Side-chain changes at the interface of a nanobody and an Actinomyces DUF3848 protein

Target, a DUF3848 domain-containing protein from Actinomyces: MMKARLIKLHETLFAEMAKTLTPEEIGRLGEEDARGLVARVYSELELRVGKRLCAALSDAEIEEFGDIIDDPESGEIASAVWLEAHCPNYREIVDNTMAEVIEETVEVIAALLRVGVTAAGAPEAVSES

Starting nanobody (VHH): QVQLVESGGGLVQPGGSLRLSCAASGFTISDSLMSWVRQAPGEGFEWVSSISSDGEIEDGDSAKGRFTTSRDDAKNTLYLQMSNLQPEDTGVYYCATWRPIDEDGFHFSWGQGTQVTVSS

Backbone model:
Amino acid sequence: MMKARLIKLHETLFAEMAKTLTPEEIGRLGEEDARGLVARVYSELELRVGKRLCAALSDAEIEEFGDIIDDPESGEIASAVWLEAHCPNYREIVDNTMAEVIEETVEVIAALLRVGVTAAGAPEAVSES
Amino acid sequence: QVQLVESGGGLVQPGGSLRLSCAASGFTISDSLMSWVRQAPGEGFEWVSSISSDGEIEDGDSAKGRFTTSRDDAKNTLYLQMSNLQPEDTGVYYCATWRPIDEDGFHFSWGQGTQVTVSS
């Protein structure tokens, strides 16, 4: 993923956090929690984009793309040029997937932060046997 | 030592205008996502707007059509121009950011706020 795309991932995540969480809730996240959150978003994004690109490409195109990535003389630019030519909607796939992963992740984080208060009064001691 | 200092609040009549400022020190605001949030008396926080490092602005429902977010990179200052203010806009307005601290790390910071009161 290009450096500019990583910056957009960070800021999209933090913008969604600003919309969904209070400053007090965000303030309870430490620097290590923020790094872990970014790492999880990045990992999940890579997995989903990979699946969606594979679904959008023919078997022959997947094989050709594999040869490009595996070629040690190919760079990231060669991969991007190939995707622009063979999957014209790949930027849309990346952008839509990023929004999905980030919205889901922030929803999970909001629930965990709020469950800390709710779970103190919630039946955490009640488990199914 | 990072600081965010909001100013420009005050008492205005309904229909009036204010420009809020958020002076940042200790980091470069054009490298960060910056947000405005507000809190009405006795209520929770409401997100108002955000501006990305590349200048892209997103407005919350309360801001659309009435508030304009901007920044002055030379002065390292974020602005919120508010117009057609109503009593429902009364509250403390804060700026907030996730600022970079290294290649992989960010630190969340927010200011002490500036009071906006809209009253006859």
């Amino acid at each position: 993923m290009m450096k500019a795309r990583l910056i957009k991932l960070h800021e999209t995540l933090f913008a969604e956090m600003a919309k969904t969480l209070t400053p007090e809730e965000i303030g309870r996240l430490g620097e290590e929690d923020a790094r872990g959150l970014v790492a999880r978003v990045y990992s999940e994004l890579e997995l989903r984009v990979g699946k969606r690109l594979c679904a959008a490409l023919s078997d022959a195109e997947i094989e050709e793309f594999g040869d490009i990535i595996d070629d040690p003389e190919s760079g990231e630019i060669a991969s991007a040029v190939w995707l622009e030519a063979h999957c014209p909607n790949y930027r849309e796939i990346v952008d839509n997937t990023m929004a999905e992963v980030i919205e889901e992740t922030v929803e999970v984080i909001a629930a965990l932060l709020r469950v800390g208060v709710t779970a103190a009064g919630a039946p955490e001691a009640v488990s199914e046997s | 030592q990072v600081q965010l200092v909001e100013s420009g609040g005050g008492l205005v009549q309904p229909g009036g205008s204010l420009r809020l400022s958020c002076a940042a020190s200790g980091f470069t605001i054009s490298d960060s996502l910056m947000s405005w949030v507000r809190q009405a008396p006795g209520e929770g926080f409401e997100w108002v707007s955000s501006i990305s490092s590349d200048g892209e602005i997103e407005d919350g429902d309360s801001a659309k059509g009435r508030f304009t977010t901007s920044r002055d990179d030379a002065k390292n200052t974020l602005y919120l121009q508010m117009s057609n203010l109503q009593p429902e806009d009364t509250g403390v307005y804060y700026c907030a950011t996730w600022r970079p601290i290294d290649e992989d790390g960010f630190h969340f910071s927010w200011g002490q706020g500036t009071q906006v009161t809209v009253s006859s």

The site was largely helical, running along target residues L6 to A39. Its hydrophobic surface included F14, M17, I26 and A34, with the charged E11, K19 and R35 nearby. The nanobody met it with all three CDR loops and part of its framework. Residues are numbered sequentially along each chain, not by an antibody scheme.

All structures and effects on binding were computed, not measured. Each round altered the parent sequence, the best design up to that point, and only improvements were carried forward.

1. W98N replaced a CDR3 tryptophan that lay against target F14, M17, I26 and A34. Following W98N, the complex showed severely impaired predicted binding. No reliable binding geometry emerged, probably because a small polar amide could not cover the hydrophobic patch beneath the indole ring.

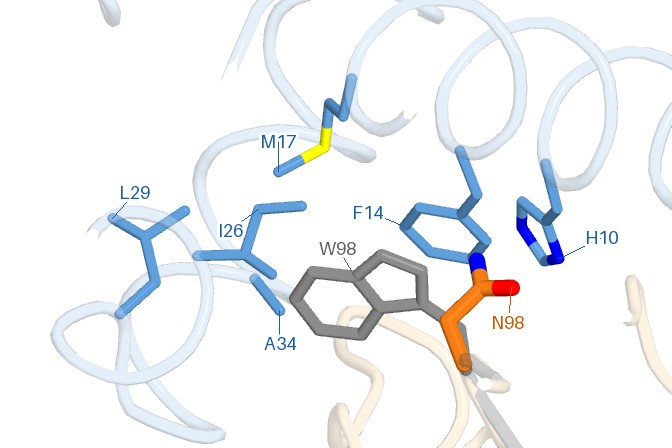
W98N laid onto the parent's pose near target F14, M17, I26 and A34, with the old side chain gray, the new one orange and target residues blue. Only one of the repeated predictions is pictured each time, with dashes for its possible hydrogen bonds; the description keeps to bonds found in a majority of the models.

2. W98M put a flexible, nonpolar chain in place of the same tryptophan, over the same patch. For the target, the change was predicted to be strongly unfavorable. The model again could not place the binder with confidence, suggesting that hydrophobicity alone did not substitute for a broad ring.

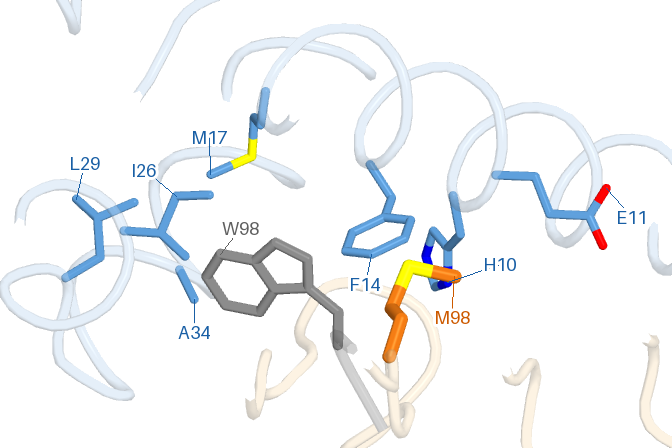
W98M with target residues including F14, M17, I26 and A34.

3. I101W enlarged a CDR3 isoleucine that rested on target E31. Predicted affinity for the target worsened. The binder's placement became uncertain, so contacts offered no explanation, although a bulky, rigid ring may have fitted poorly beside this charged residue.

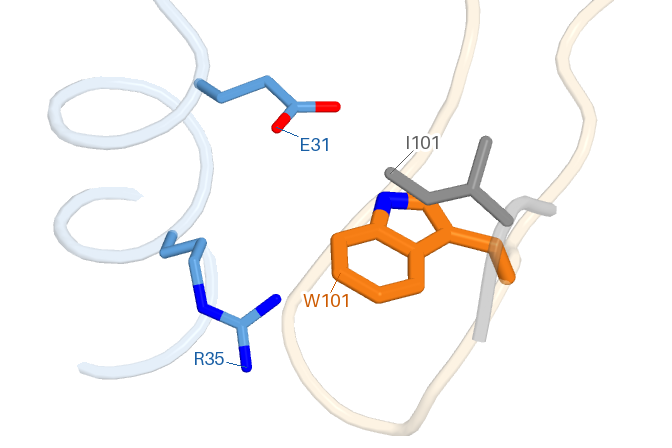
I101W with target E31 and R35.

4. S52F changed a CDR2 serine that only grazed target E11. The variant was predicted to be by far the stronger binder, and it became the parent sequence. F52 packed against target E11 and A15, while binder E56 gained a salt bridge to K8 and binder E58 lost its packing on K19. The ring probably covered helix surface that serine was too short to reach.

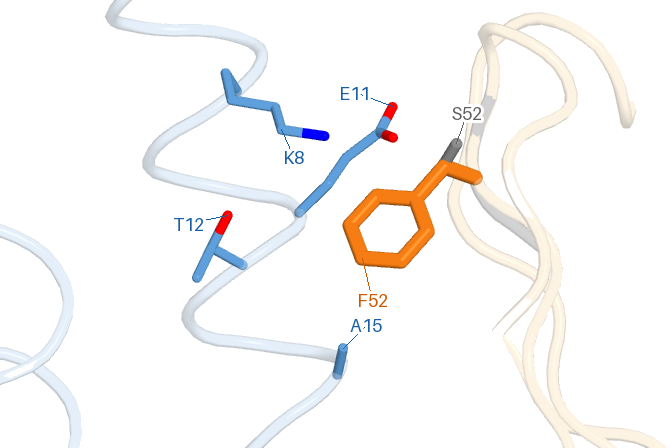
S52F with target K8, E11, T12 and A15.

5. S50V altered another CDR2 serine, in marginal contact with target A18. The variant was expected to bind much less strongly, and was discarded. V50 just brushed target F14, and binder F108 gained contact with that residue. However, binder L33 left A15, and the binder's E56 and E58 lost their salt bridges to K8 and K19. The branched side chain may have disturbed the seating of its neighbors.

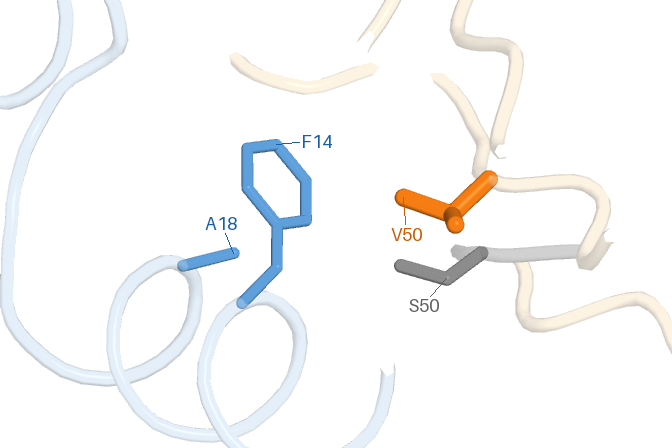
S50V with target F14 and A18.

6. F108V shortened a CDR3 residue that packed on target P23 and I26. Following the change, the complex showed impaired binding in the model. V108 retained only I26, and the binder shifted: its W98, P100 and F106 found new contacts, but V37 lost target P23, W98 lost A34 and F106 lost H10. The phenyl ring had probably helped to hold the binder's orientation.

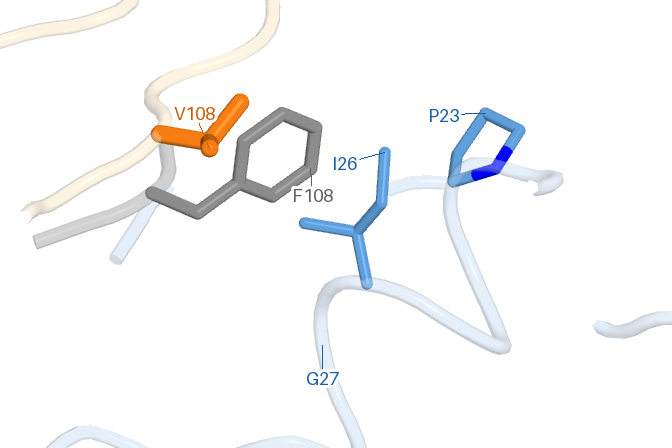
F108V with target P23, I26 and G27.

7. W98V introduced a small branched residue where the parent's tryptophan touched target F14, M17, I26, L29 and A34. The computed effect on binding was highly unfavorable. No dependable pose was found, consistent with valine being too short to span the patch.

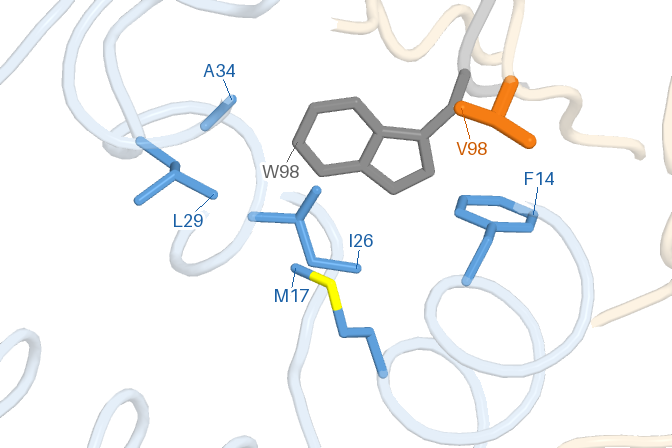
W98V with target F14, M17, I26, L29 and A34.

8. E56T removed the CDR2 glutamate that formed a salt bridge with target K8. Predicted affinity was maintained, and the parent sequence stood. T56 made no lasting contact, while binder D104 settled against target R35. The bridge appeared dispensable, as ion pairs exposed to water often are.

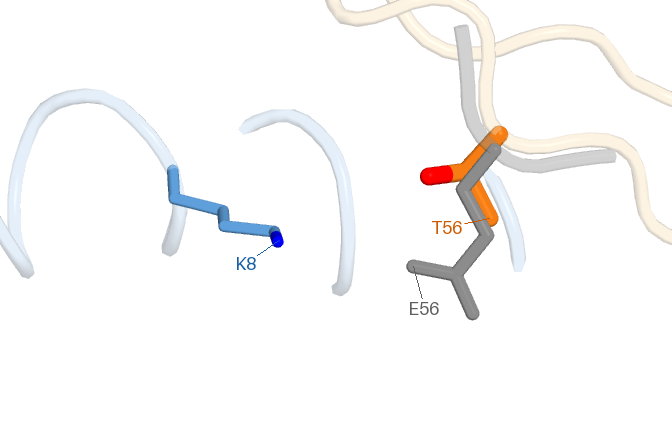
E56T with target K8.

9. W98L placed leucine at the position that covered target F14, M17, I26, L29 and A34. In the model, this variant was much the weaker binder. Like the asparagine, methionine and valine variants, it had no well-defined pose. The site therefore seemed to require the size and flat shape of tryptophan.

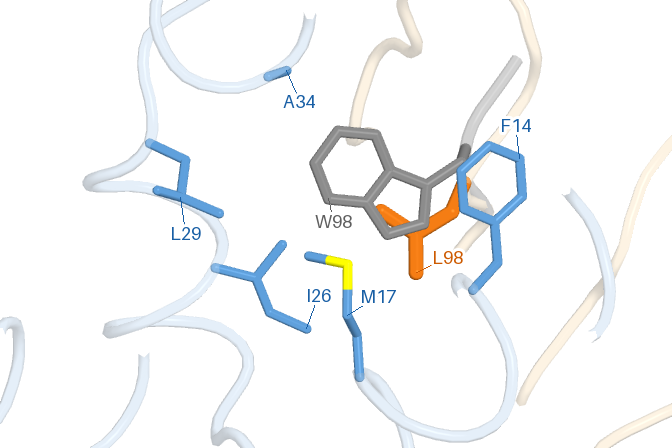
W98L with target F14, M17, I26, L29 and A34.

10. F106T replaced a CDR3 phenylalanine lying on target H10, F14 and V38. The variant was predicted to bind far less strongly. T106 had no persistent contact with the target. Elsewhere, binder W98 lost A34, I101 lost E31, and D102 lost its salt bridge to R35. An aromatic ring here probably held much of the loop against the target.

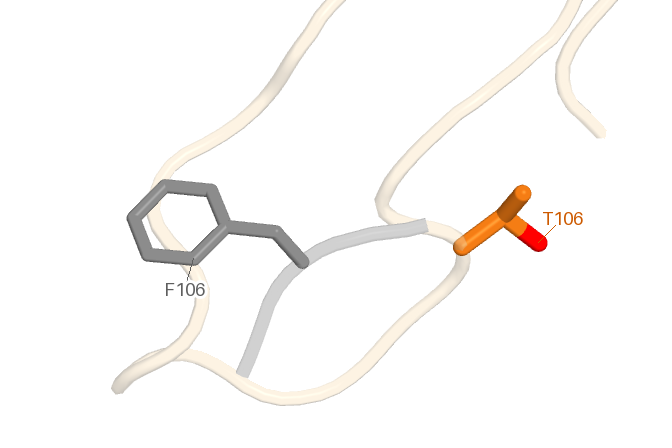
F106T, with the parent laid onto the new pose and no target residue close enough to draw.

11. S35G removed a CDR1 side chain that lightly touched target A18. Following S35G, modelled binding was essentially unchanged, and the serine was kept. G35 made no stable contact. Binder F52 reached target T12 and D54 paired with K8, but binder E58 approached the like-charged E16. These effects may have offset one another, or each may have mattered little.

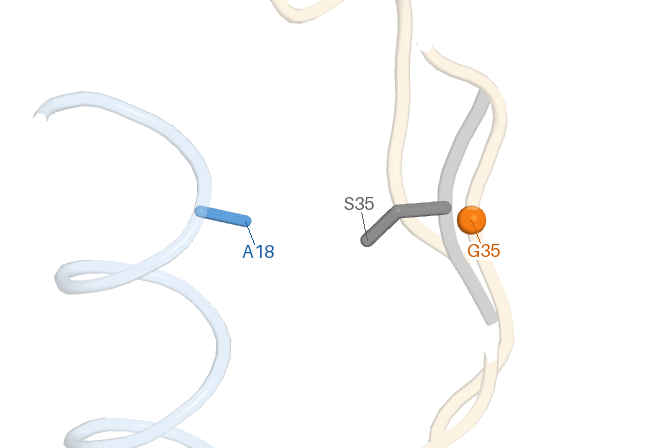
S35G with target A18.

12. D104F exchanged a CDR3 aspartate that scarcely touched target R35. The change was predicted to be favorable, and it entered the parent sequence. F104 packed on target V38. The aspartate had made little use of the nearby positive charge, and a ring that buried nonpolar surface probably served better.

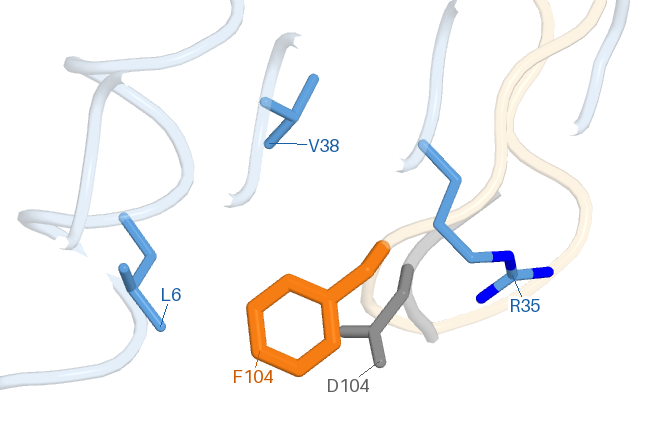
D104F with target L6, R35 and V38.

13. D31Y changed a CDR1 aspartate at the fringe of target E11. Computed affinity held level, so the change was not kept. Y31 remained just as peripheral, while binder F104 gained target R35 and binder H107 lost E31. The position seemed too remote for a larger side chain to help.

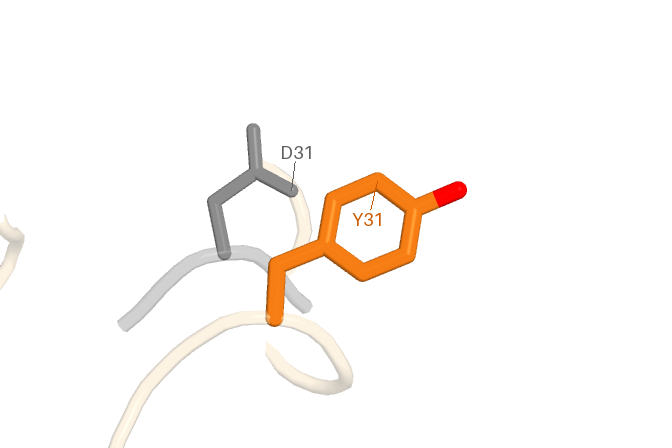
D31Y, with no target residue close enough to draw.

14. S32N altered the adjacent CDR1 serine, which also skimmed target E11. The variant was predicted to be neither stronger nor weaker, and was set aside. N32 still made only glancing contact. Binder F104 gained target R35, while binder V37 and H107 lost P23 and E31, respectively. The amide apparently added nothing useful at this edge.

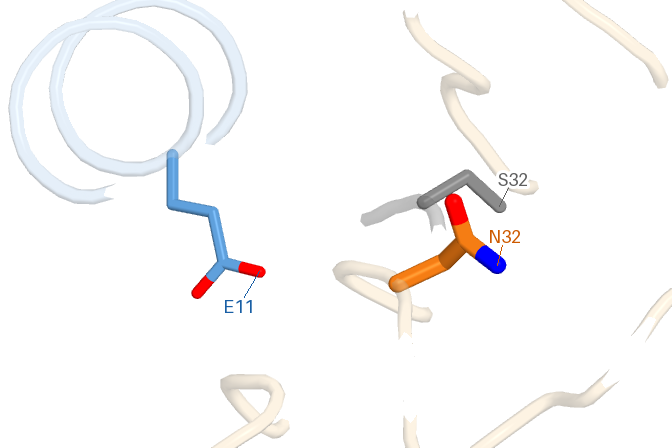
S32N with target E11.

15. I101M+F104W changed two CDR3 residues, which had packed on target E31 and V38, respectively. The variant was expected to bind about as strongly as the parent, which was retained. W104 spread across target R35, V38, A39 and Y42, whereas M101 only grazed E31 and R35, and binder H107 lost E31. A gain at one position may have masked a loss at the other, but neither change was tested alone.

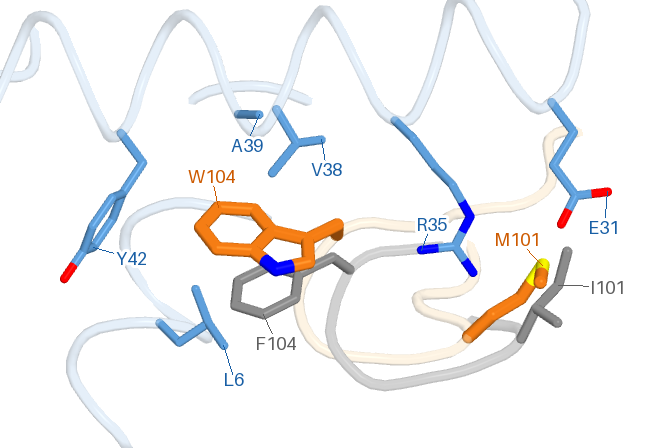
I101M+F104W with target residues including E31, R35, V38, A39 and Y42.

16. P100M+F106W replaced a CDR3 proline that had no consistent target contact, along with the phenylalanine on target H10, F14 and V38. Following these changes, the complex showed improved predicted binding, and both were carried forward. M100 packed on target L6, I7 and H10. W106 lay against F14, M17, I26, L29 and A34, and formed a hydrogen bond to the A34 backbone. Binder F104 also gained target R35, while H107 lost E31. Wider hydrophobic coverage and the new hydrogen bond plausibly contributed, although the credit could not be divided between the changes.

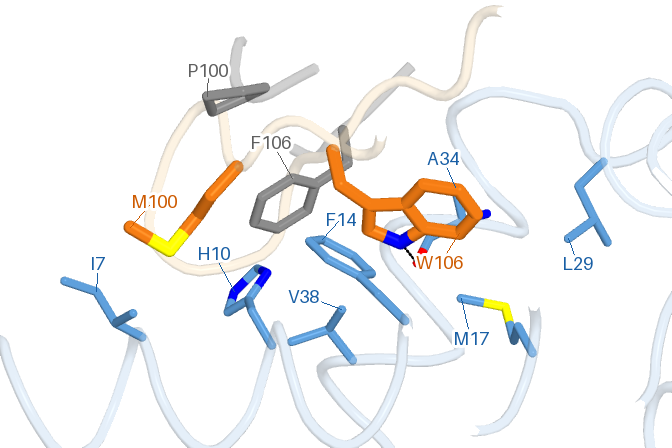
P100M+F106W with target residues including I7, H10, F14, M17, L29 and A34.

17. G105A added a methyl group to a CDR3 glycine in slight contact with target H10 and R35. The change had no appreciable predicted effect, and glycine was retained. A105 touched the same residues just as lightly, suggesting that the methyl group fitted but buried little.

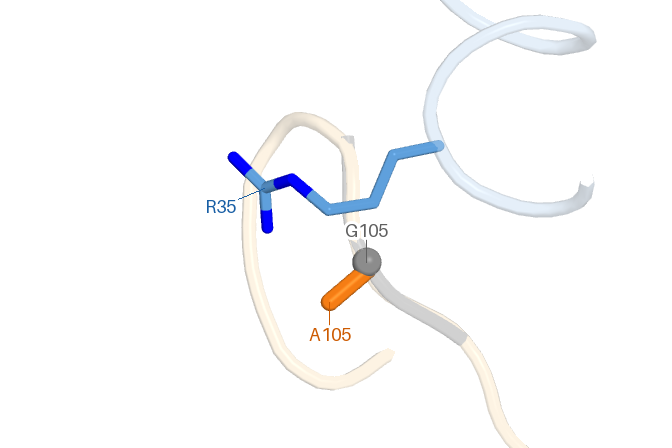
G105A with target R35.

18. L33R introduced a positive charge at a CDR1 leucine that packed on target E11, F14 and A15. Predicted affinity worsened sharply, and the change was dropped. The model found no convincing placement for the binder. Although E11 offered an opposite charge, a long, charged side chain was probably ill suited to the nonpolar surface of F14 and A15.

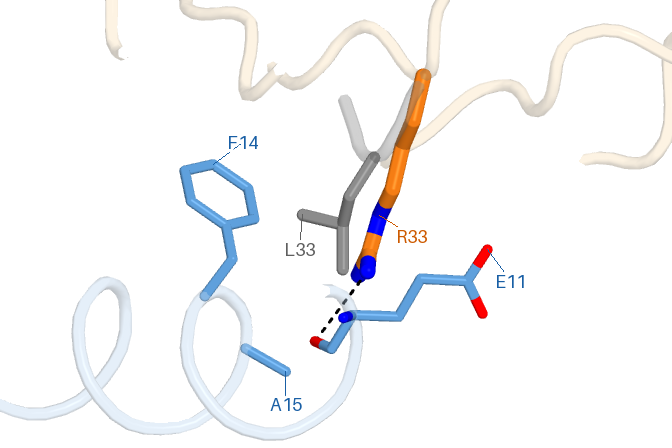
L33R with target E11, F14 and A15.

The best design overall came from round 16 and carried S52F+P100M+D104F+F106W. Its interface was modelled with confidence, and it was predicted to bind far better than the starting nanobody.

Final nanobody: QVQLVESGGGLVQPGGSLRLSCAASGFTISDSLMSWVRQAPGEGFEWVSSIFSDGEIEDGDSAKGRFTTSRDDAKNTLYLQMSNLQPEDTGVYYCATWRMIDEFGWHFSWGQGTQVTVSS

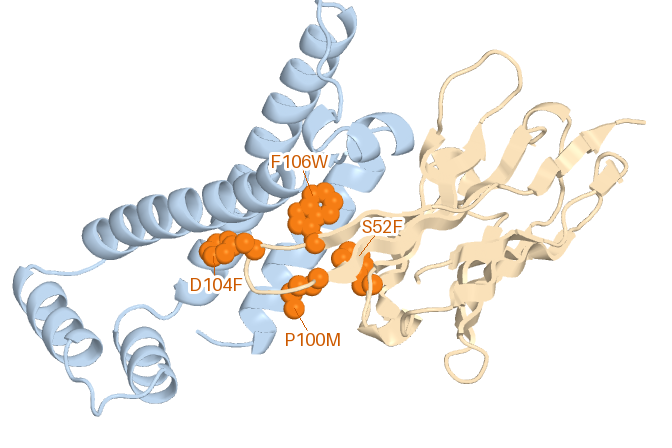
The final complex, with the target pale blue, the binder pale orange and the side chains that differ from the start as orange spheres.

The predictions favored large aromatic side chains over the target's hydrophobic patch around F14, M17 and I26. Binder position 98 needed tryptophan among the residues tried. Position 106 suited an aromatic ring, with tryptophan performing well in combination with M100, which reached target L6, I7 and H10. Around this core, the predictions favored phenylalanine at 52 against target E11 and A15, at 104 against V38, and at 108 against P23 and I26, together with a nonpolar L33.

The binder's framework residues F45, W47 and W110 covered the target from A18 to E24. Binder S53 formed hydrogen bonds with E11, and E58 and D102 formed salt bridges with K19 and R35. None of these binder residues was varied, so their individual importance remained untested.

The predictions argued against smaller side chains at binder positions 98, 106 and 108, and against arginine at 33, valine at 50 and tryptophan at 101. The changes tried at 31, 32, 35, 56 and 105 made little difference. Added bulk was favored chiefly where it could lie against nonpolar target surface while leaving the existing packing in place.